# Designing a minibinder for a nucleoside 2-deoxyribosyltransferase

The target is nucleoside 2-deoxyribosyltransferase from Halobacteriales.

Target sequence: MTRVFIAGPIDFRDLSELVEYRLSFKHQLEDADFTPVDQYSGALEKFSDVTEDGTVLEDILNNLGSLPDEPYVHAVGHAIGETSIEEILSNPDRVPELAPGSVIADIVERDLELLQSCDALLAYFPSPSCGTTVELLHAVDHDIRALVVSDSPPMFVQHYADECYETLQPAVAELEQRFQ

Starting binder sequence: NDFDGLKFSTRAFINFIQIFFSLLDKYLDSDGEEKEFVLNKMRVLKHTFIRKHGVSHEELKKSVLEFVKKLAQ

Co-folded model of the target and the binder:
Amino acid sequence: MTRVFIAGPIDFRDLSELVEYRLSFKHQLEDADFTPVDQYSGALEKFSDVTEDGTVLEDILNNLGSLPDEPYVHAVGHAIGETSIEEILSNPDRVPELAPGSVIADIVERDLELLQSCDALLAYFPSPSCGTTVELLHAVDHDIRALVVSDSPPMFVQHYADECYETLQPAVAELEQRFQ
Amino acid sequence: NDFDGLKFSTRAFINFIQIFFSLLDKYLDSDGEEKEFVLNKMRVLKHTFIRKHGVSHEELKKSVLEFVKKLAQ
């Protein structure tokens, strides 16, 4: 089944804005018999294979609460450099300045690996986004069909994208024509 | 809006989620000592977030599960 990576901004004041466009993209791709993929999908796919009546994710989250007390968690955190993670979580607006390179690399490399596993990229571009631009260029460099949804695509995005569409439906229709 | 009344900012939560999912994938793909080491990193991440934002384990768990449930629809 054709896999389509959903790219787009994550930096919203209201979390519902993030969820709304990602669900819209996911559902239209699924209705067209595509497998939508993003940074959350890999874990969710792995969990669905484990239980029918519950989630492995909930069991993992419960296990995270099983540590006996604060001194143990602090000692482990100190031994593995937890201070940097603490600074990231305490200063969300300064993540690029405060994050250890290994944490940033893990996040970015995982997202690019998921993208490389896909046949196409479908990118939401309501406004300029550095992260979404990096994913677009990565897709182009790896011969992954890269479609952009934007009513005002930035100049460089319009240049590198295989096609730009003002709305989602025409972009999904091209994917159907190309891959179905 | 199921995300109303969160004790932490959207940006802080999304940053937590990005790190958490990166560790979670490593956890699921590893075994033995590596798996336990990654699990302990996830525990540290959770504890740090809880301490910083004054939320409980159950509040964070609920927020994570609701976020995932919303995206899985």

All structures here are predictions, and every effect on binding is computed from them rather than measured.

## 1. Positions 39, 43 and 49

With alanine in place of the binder's Leu39, histidine in place of Arg43 and leucine in place of Phe49, the modelled interface deteriorates. In the starting design, which remains the baseline, Arg43 hydrogen-bonds to target Asn63 and lies against target Leu64 and Leu67, while Phe49 meets target Leu89. Shorter side chains may not reach these partners, but the variant's placement is too uncertain to tell.

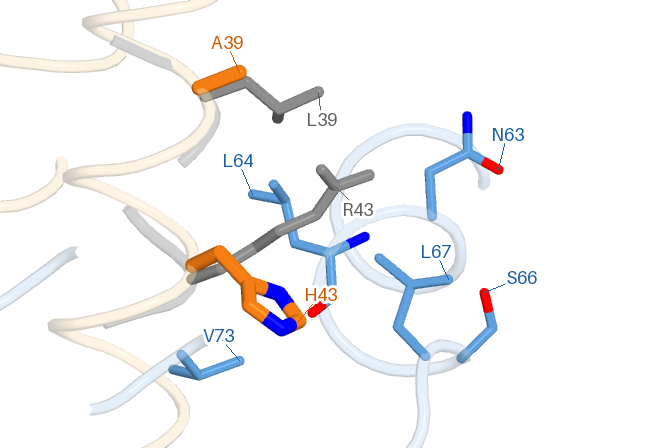
Histidine replaces Arg43 and alanine replaces Leu39 (old side chains gray, new orange), with target Asn63, Leu64 and Leu67 in blue. Each close-up shows one of several predicted models, with close polar atoms joined by dashes; the text follows the consensus of the predictions, so the two can differ.

## 2. Positions 3, 64 and 65

This variant has valine in place of Phe3, tyrosine in place of Val64 and isoleucine in place of Leu65, and the modelled interface deteriorates sharply. The original residues all touch hydrophobic surface: Phe3 at target Leu15 and Val19, the others around target Leu61. Tyrosine may be too bulky there, although no reliable complex emerges to show this.

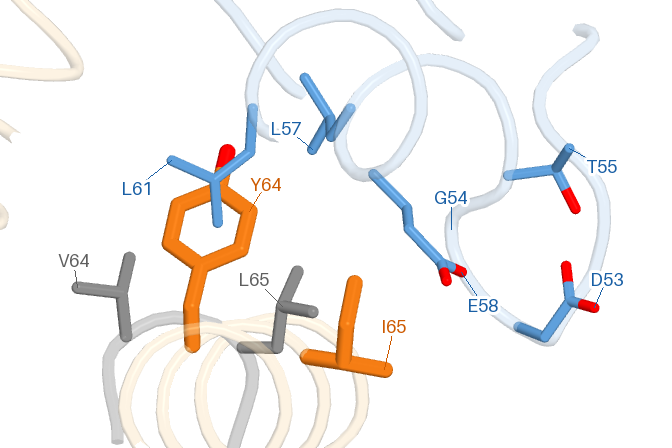
Isoleucine replaces Leu65 and tyrosine replaces Val64, shown with target Leu57, Glu58 and Leu61.

## 3. Positions 13, 51, 67 and 73

Arginine in place of Phe13, with leucine in place of each of Arg51, Phe67 and Gln73, causes a large deterioration of the modelled interface. In the baseline, both phenylalanines rest on target Leu15, and Phe67 also reaches target Leu18 and Tyr40. A charge probably suits this nonpolar patch poorly, but the new contacts cannot be predicted with confidence.

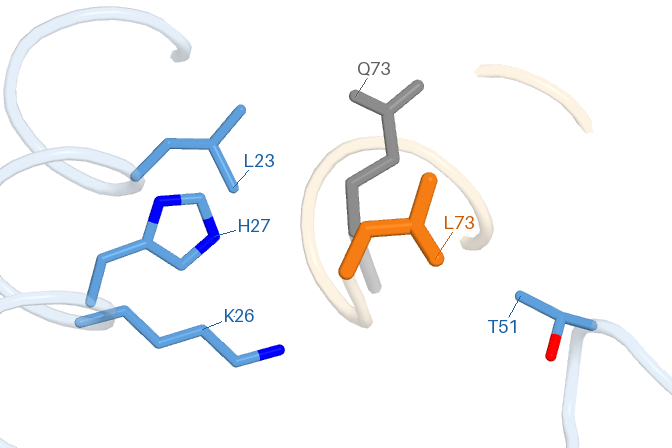
Leucine replaces Gln73, shown with target Leu23, Lys26 and His27.

## 4. Positions 22 and 72

With phenylalanine in place of Ser22 and arginine in place of Ala72, the modelled interface improves. Serine only grazes target Asp106, Ile107 and Arg110, whereas the aromatic ring settles against them. Arg72 exchanges a backbone hydrogen bond with target Lys26 for a bond to the backbone of target Leu44, contact with target Phe47 and a salt bridge to target Asp53. Both larger side chains appear to fill unused space, and both enter the baseline.

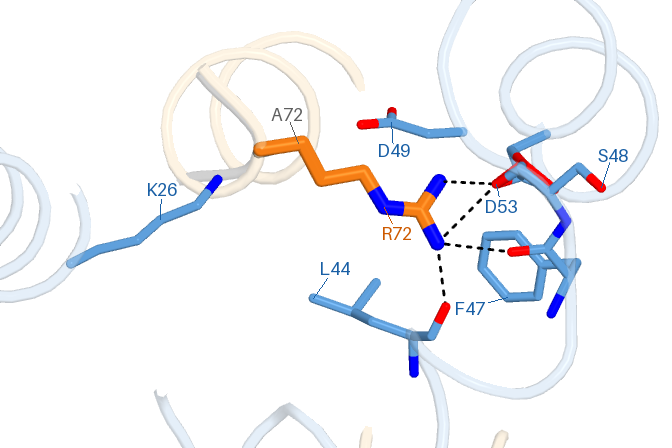
Arginine replaces Ala72, shown with target Lys26, Leu44, Phe47 and Asp53.

## 5. Positions 39, 57 and 64

Next come glutamine in place of Leu39, phenylalanine in place of His57 and isoleucine in place of Val64. The modelled interface improves. Gln39 trades contact with target Leu64 for a hydrogen bond to the backbone of target Asn63. Phe57 lies against target Leu61 instead of bonding to its backbone, and Ile64 keeps touching the same leucine. Better nonpolar coverage of that leucine is a plausible explanation. All three substitutions are carried forward.

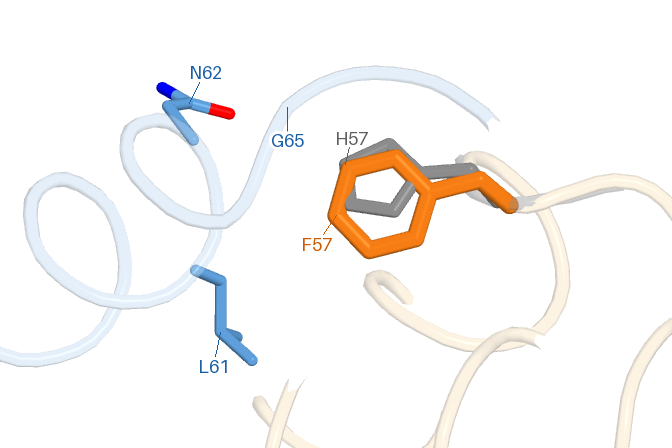
Phenylalanine replaces His57 near target Leu61, Asn62 and Gly65.

## 6. Positions 21, 25, 41 and 46

Leucine in place of Phe21, glutamate in place of Asp25, glutamine in place of Lys41 and isoleucine in place of Lys46 together improve the modelled interface. Leu21 stays on target Tyr40 but leaves target Leu44. Glu25 keeps the salt bridge to target Arg110 and drops the one to target Lys46, while Gln41 remains peripheral.

Ile46 gives up hydrogen bonds to the target backbone but offers target Leu64 a wholly nonpolar neighbor, and binder Phe20 now joins it. This may compensate for the losses, though the contacts give no clear answer. All four substitutions join the baseline.

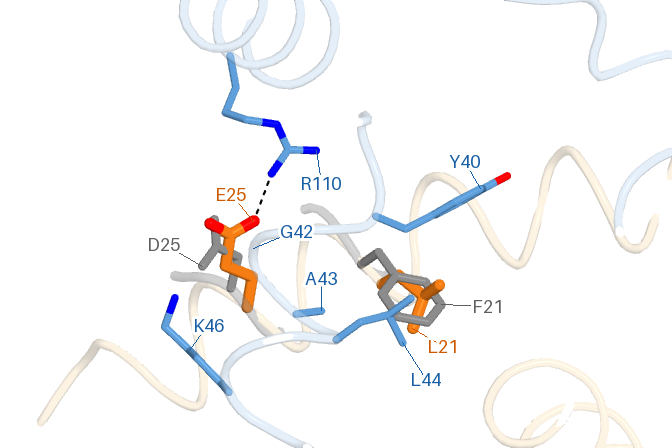
Glutamate replaces Asp25 and leucine replaces Phe21 near target Tyr40, Lys46 and Arg110.

## 7. Positions 57 and 68

When histidine returns in place of Phe57, alongside leucine in place of Val68, the modelled interface deteriorates. His57 regains its bond to the backbone of target Leu61 but loses the phenyl ring's contacts with target Asn62 and Leu64. Leu68, despite being larger than valine, only brushes target Leu44 and Leu57, suggesting that shape matters here. The baseline stands.

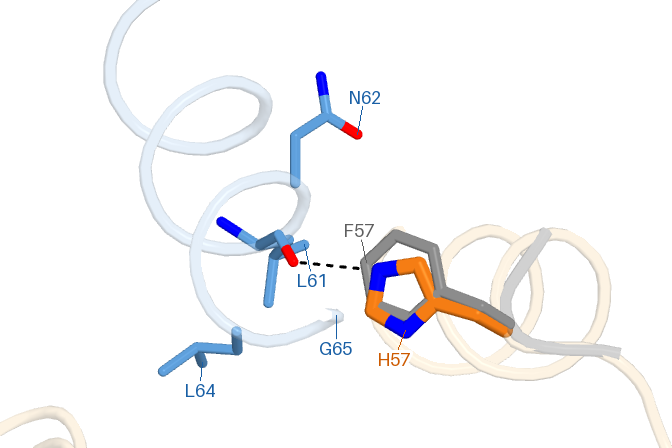
Histidine replaces Phe57 beside target Leu61, Asn62, Leu64 and Gly65.

## 8. Positions 14, 34 and 51

The variant carries methionine in place of Ile14, aspartate in place of Glu34 and glutamate in place of Arg51. Its modelled interface deteriorates, so it is set aside. Met14 retains target Ile10, Leu15 and Leu18 and extends to target Tyr40, which loses its hydrogen bond with binder Gln18. Methionine may disturb that pairing. Positions 34 and 51 have little or no target contact, though indirect effects remain possible.

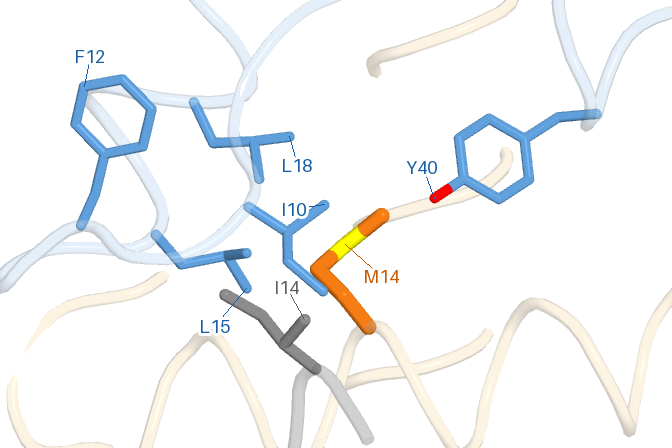
Methionine replaces Ile14 among target Ile10, Leu15, Leu18 and Tyr40.

## 9. Positions 21, 25, 29 and 44

With alanine in place of Leu21, leucine in place of Glu25, glutamate in place of Asp29 and isoleucine in place of Val44, the modelled interface deteriorates. Ala21 falls short of target Tyr40, and the salt bridges to target Arg110 and Lys46 disappear. Ile44 finds new hydrophobic partners, including target Pro68 and Tyr72, apparently without offsetting these losses. The baseline is unchanged.

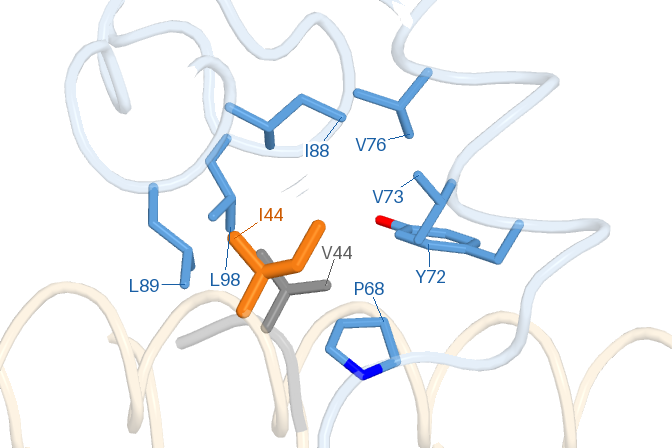
Isoleucine replaces Val44 near target Pro68, Tyr72, Val76 and Leu89.

## 10. Positions 68 and 72

Isoleucine in place of both Val68 and Arg72 makes the modelled interface deteriorate. Position 68 loses its hold on target Leu44 and Leu57. The Ile72 side chain cannot hydrogen-bond to the backbone of target Leu44, and it no longer meets target Phe47. Hydrophobicity alone seems insufficient at these sites, and neither substitution is kept.

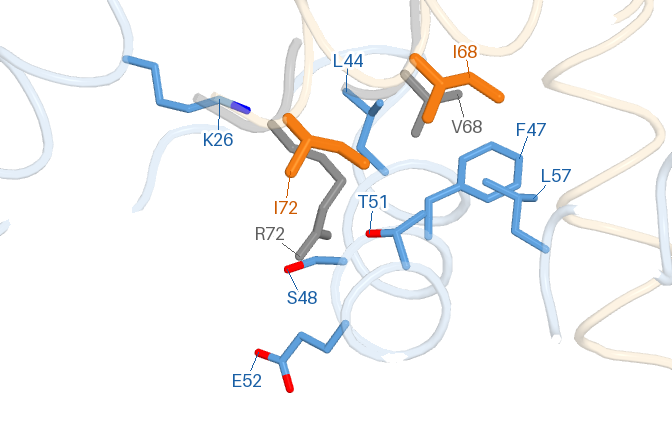
Isoleucines replace Arg72 and Val68 near target Leu44, Phe47 and Leu57.

## 11. Positions 42 and 64

Given tyrosine in place of Met42 and alanine in place of Ile64, the modelled interface deteriorates severely. Tyr42 still touches target Leu64, but Ala64 loses target Leu61 and the binder shifts position. Binder Phe20 also parts from target Leu64. A cavity left by alanine, crowding by tyrosine, or both could be responsible. The baseline is retained.

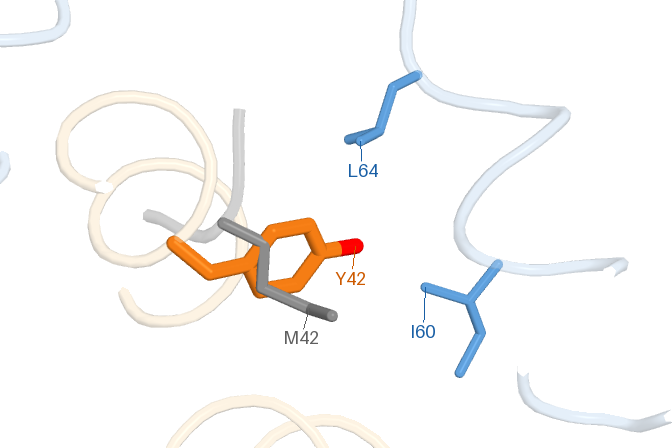
Tyrosine replaces Met42 beside target Ile60 and Leu64.

## 12. Positions 43, 44 and 61

Here threonine stands in place of Arg43, leucine in place of Val44 and glutamate in place of Lys61. The modelled interface deteriorates greatly, and the variant is dropped. Thr43 lacks arginine's hydrogen bonds to the backbone of target Asn63 and Ser66, and Leu44 leaves target Val76. Glu61 loses a hydrogen bond to target Asn62 and turns the salt bridge with target Glu58 into a probably repulsive pairing of negative charges.

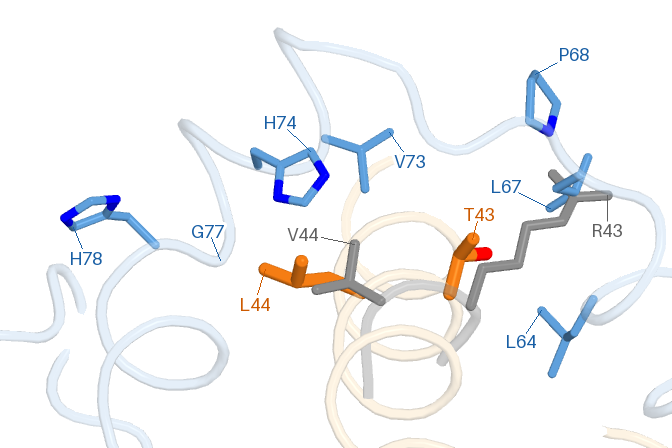
Leucine replaces Val44 and threonine replaces Arg43 near target Leu64, Leu67, Pro68 and Val73.

## 13. Positions 29, 43, 65 and 67

Glutamine in place of Asp29, tyrosine in place of Arg43, histidine in place of Leu65 and valine in place of Phe67 bring a steep deterioration of the modelled interface. The salt bridge to target Lys46 goes, as do the bonds from Arg43 to the target backbone. His65 withdraws from target Leu57 and Leu61, and Val67 meets target Val19 instead of Leu18. The binder moves, perhaps because anchors on every helix change together. The baseline stays.

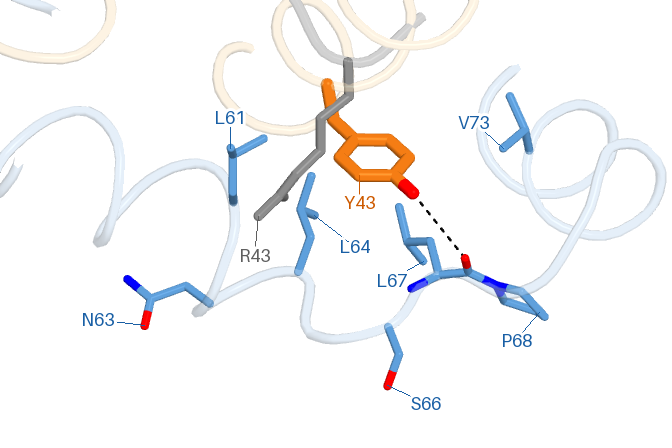
Tyrosine replaces Arg43 near target Leu61, Asn63, Leu64 and Leu67.

## 14. Positions 28 and 44

Tyrosine in place of Leu28 and leucine in place of Val44 leave the modelled interface essentially unchanged. Tyr28 touches target Lys46 and Phe47, as leucine does. Leu44 exchanges target Val76 for target Pro68, Tyr72, Val95 and Leu98. Unless the effects cancel, both substitutions seem tolerated, which points toward positions 43 and 61 as the trouble in variant 12. Neither is adopted.

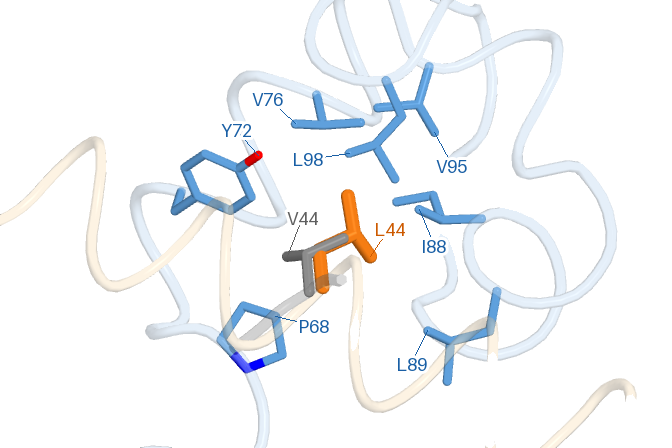
Leucine replaces Val44 among target Pro68, Tyr72, Val76, Val95 and Leu98.

## 15. Positions 25 and 29

With proline in place of both Glu25 and Asp29, the modelled interface deteriorates sharply. The salt bridges to target Arg110 and Lys46 vanish, although Pro25 still touches target Ala43. Proline also lacks the amide hydrogen needed within a helix, so distortion may compound the loss of charge. The baseline keeps its acidic pair.

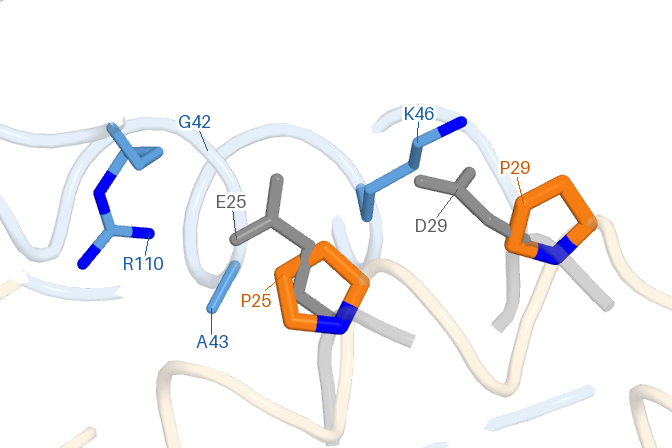
Prolines replace Glu25 and Asp29 opposite target Ala43, Lys46 and Arg110.

## 16. Positions 37, 42, 52 and 61

This variant puts lysine in place of Phe37, leucine in place of Met42, histidine in place of Lys52 and glycine in place of Lys61; the modelled interface deteriorates. Leu42 loses target Leu64, and glycine has no side chain to engage target Glu58, Leu61 or Asn62. A new contact between His52 and target Thr83 seems too little compensation, and position 37 stays off the interface. None is carried forward.

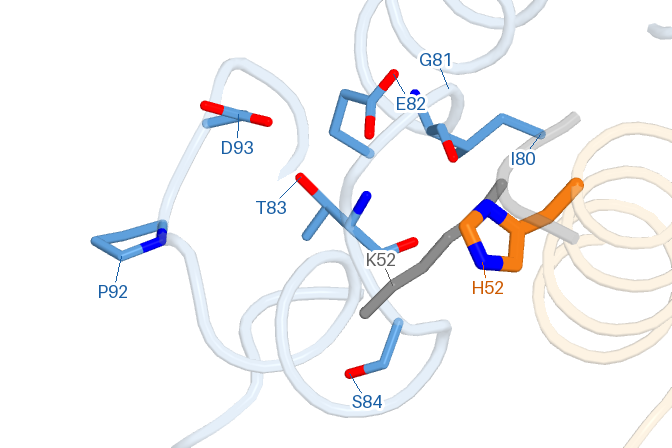
Histidine replaces Lys52 near target Glu82, Thr83 and Ser84.

## 17. Positions 22, 57 and 70

Leucine goes in place of both Phe22 and Phe57, and arginine in place of Lys70. The modelled interface deteriorates severely, leaving the baseline as it is. Leu22 no longer reaches target Val103, and Leu57 retains target Gly65 but loses target Asn62 and Leu64. Binder Gln18 also loses target Tyr40. Since Arg70 preserves contact with target Val19, the missing aromatic rings are the likelier cause.

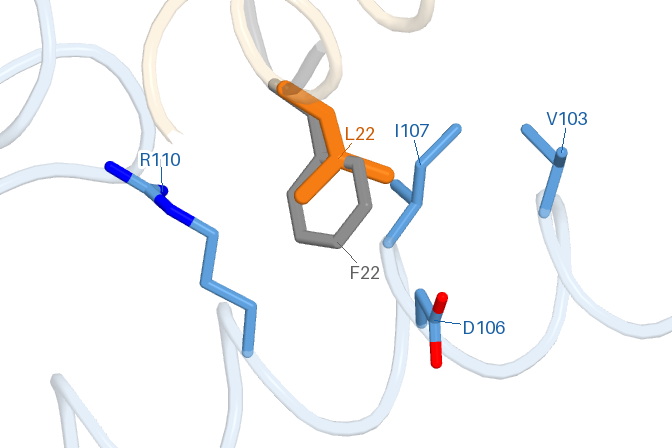
Leucine replaces Phe22 beside target Val103, Asp106, Ile107 and Arg110.

## 18. Positions 22, 25 and 72

With proline in place of Phe22, aspartate in place of Glu25 and serine in place of Arg72, the modelled interface deteriorates. Pro22 keeps only target Ile107, and Ser72 scarcely reaches target Leu44 and Phe47. Asp25 forms salt bridges with target Lys46 and Arg110, but these apparently cannot make up for the lost packing. The variant is not kept.

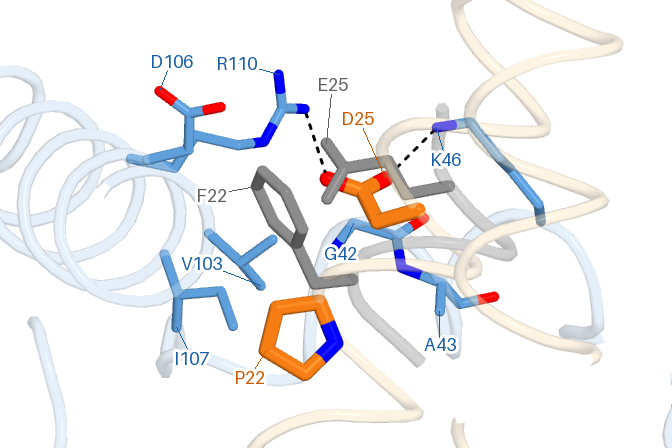
Aspartate replaces Glu25 and proline replaces Phe22 near target Lys46, Ile107 and Arg110.

## The resulting design

The best design overall is variant 6, which includes the substitutions of variants 4 and 5. Its modelled interface is greatly improved over the start and is predicted with confidence.

Final binder sequence: NDFDGLKFSTRAFINFIQIFLFLLEKYLDSDGEEKEFVQNQMRVLIHTFIRKHGVSFEELKKSILEFVKKLRQ

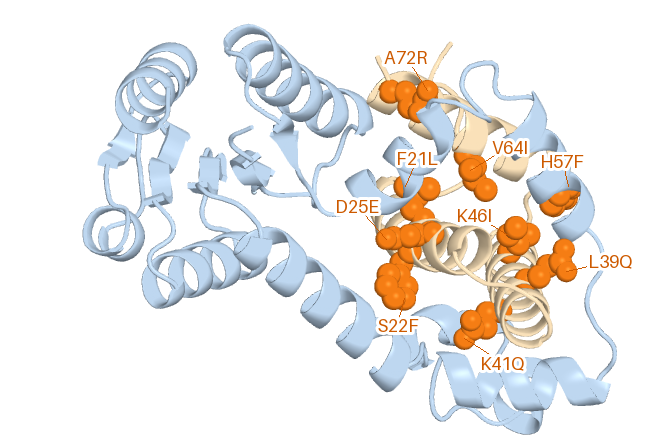
The final complex shows the target in pale blue, the binder in pale orange and the substituted side chains as orange spheres.

## What this target wants from a binder

Because substitutions come in groups, preferences at single positions are inferences. The predictions favor broad nonpolar coverage: binder Phe20, Met42, Ile46, Ile64 and Leu65 around target Leu61 and Leu64, and binder Phe3, Phe13, Ile14 and Phe67 around target Leu15 and Leu18. They also favor phenylalanine at binder positions 22 and 57, and a compact valine at 68.

Among polar contacts, they favor acidic residues at binder positions 25 and 29 facing target Arg110 and Lys46, lysine at 61 facing target Glu58, and long arginines at 43 and 72 that reach the target backbone. Binder positions 28 and 44 appear more permissive.

The predictions argue against shrinking the main hydrophobic anchors, putting a charge on the patch at target Leu15, placing an acid beside target Glu58, and introducing proline into the binder's first helix.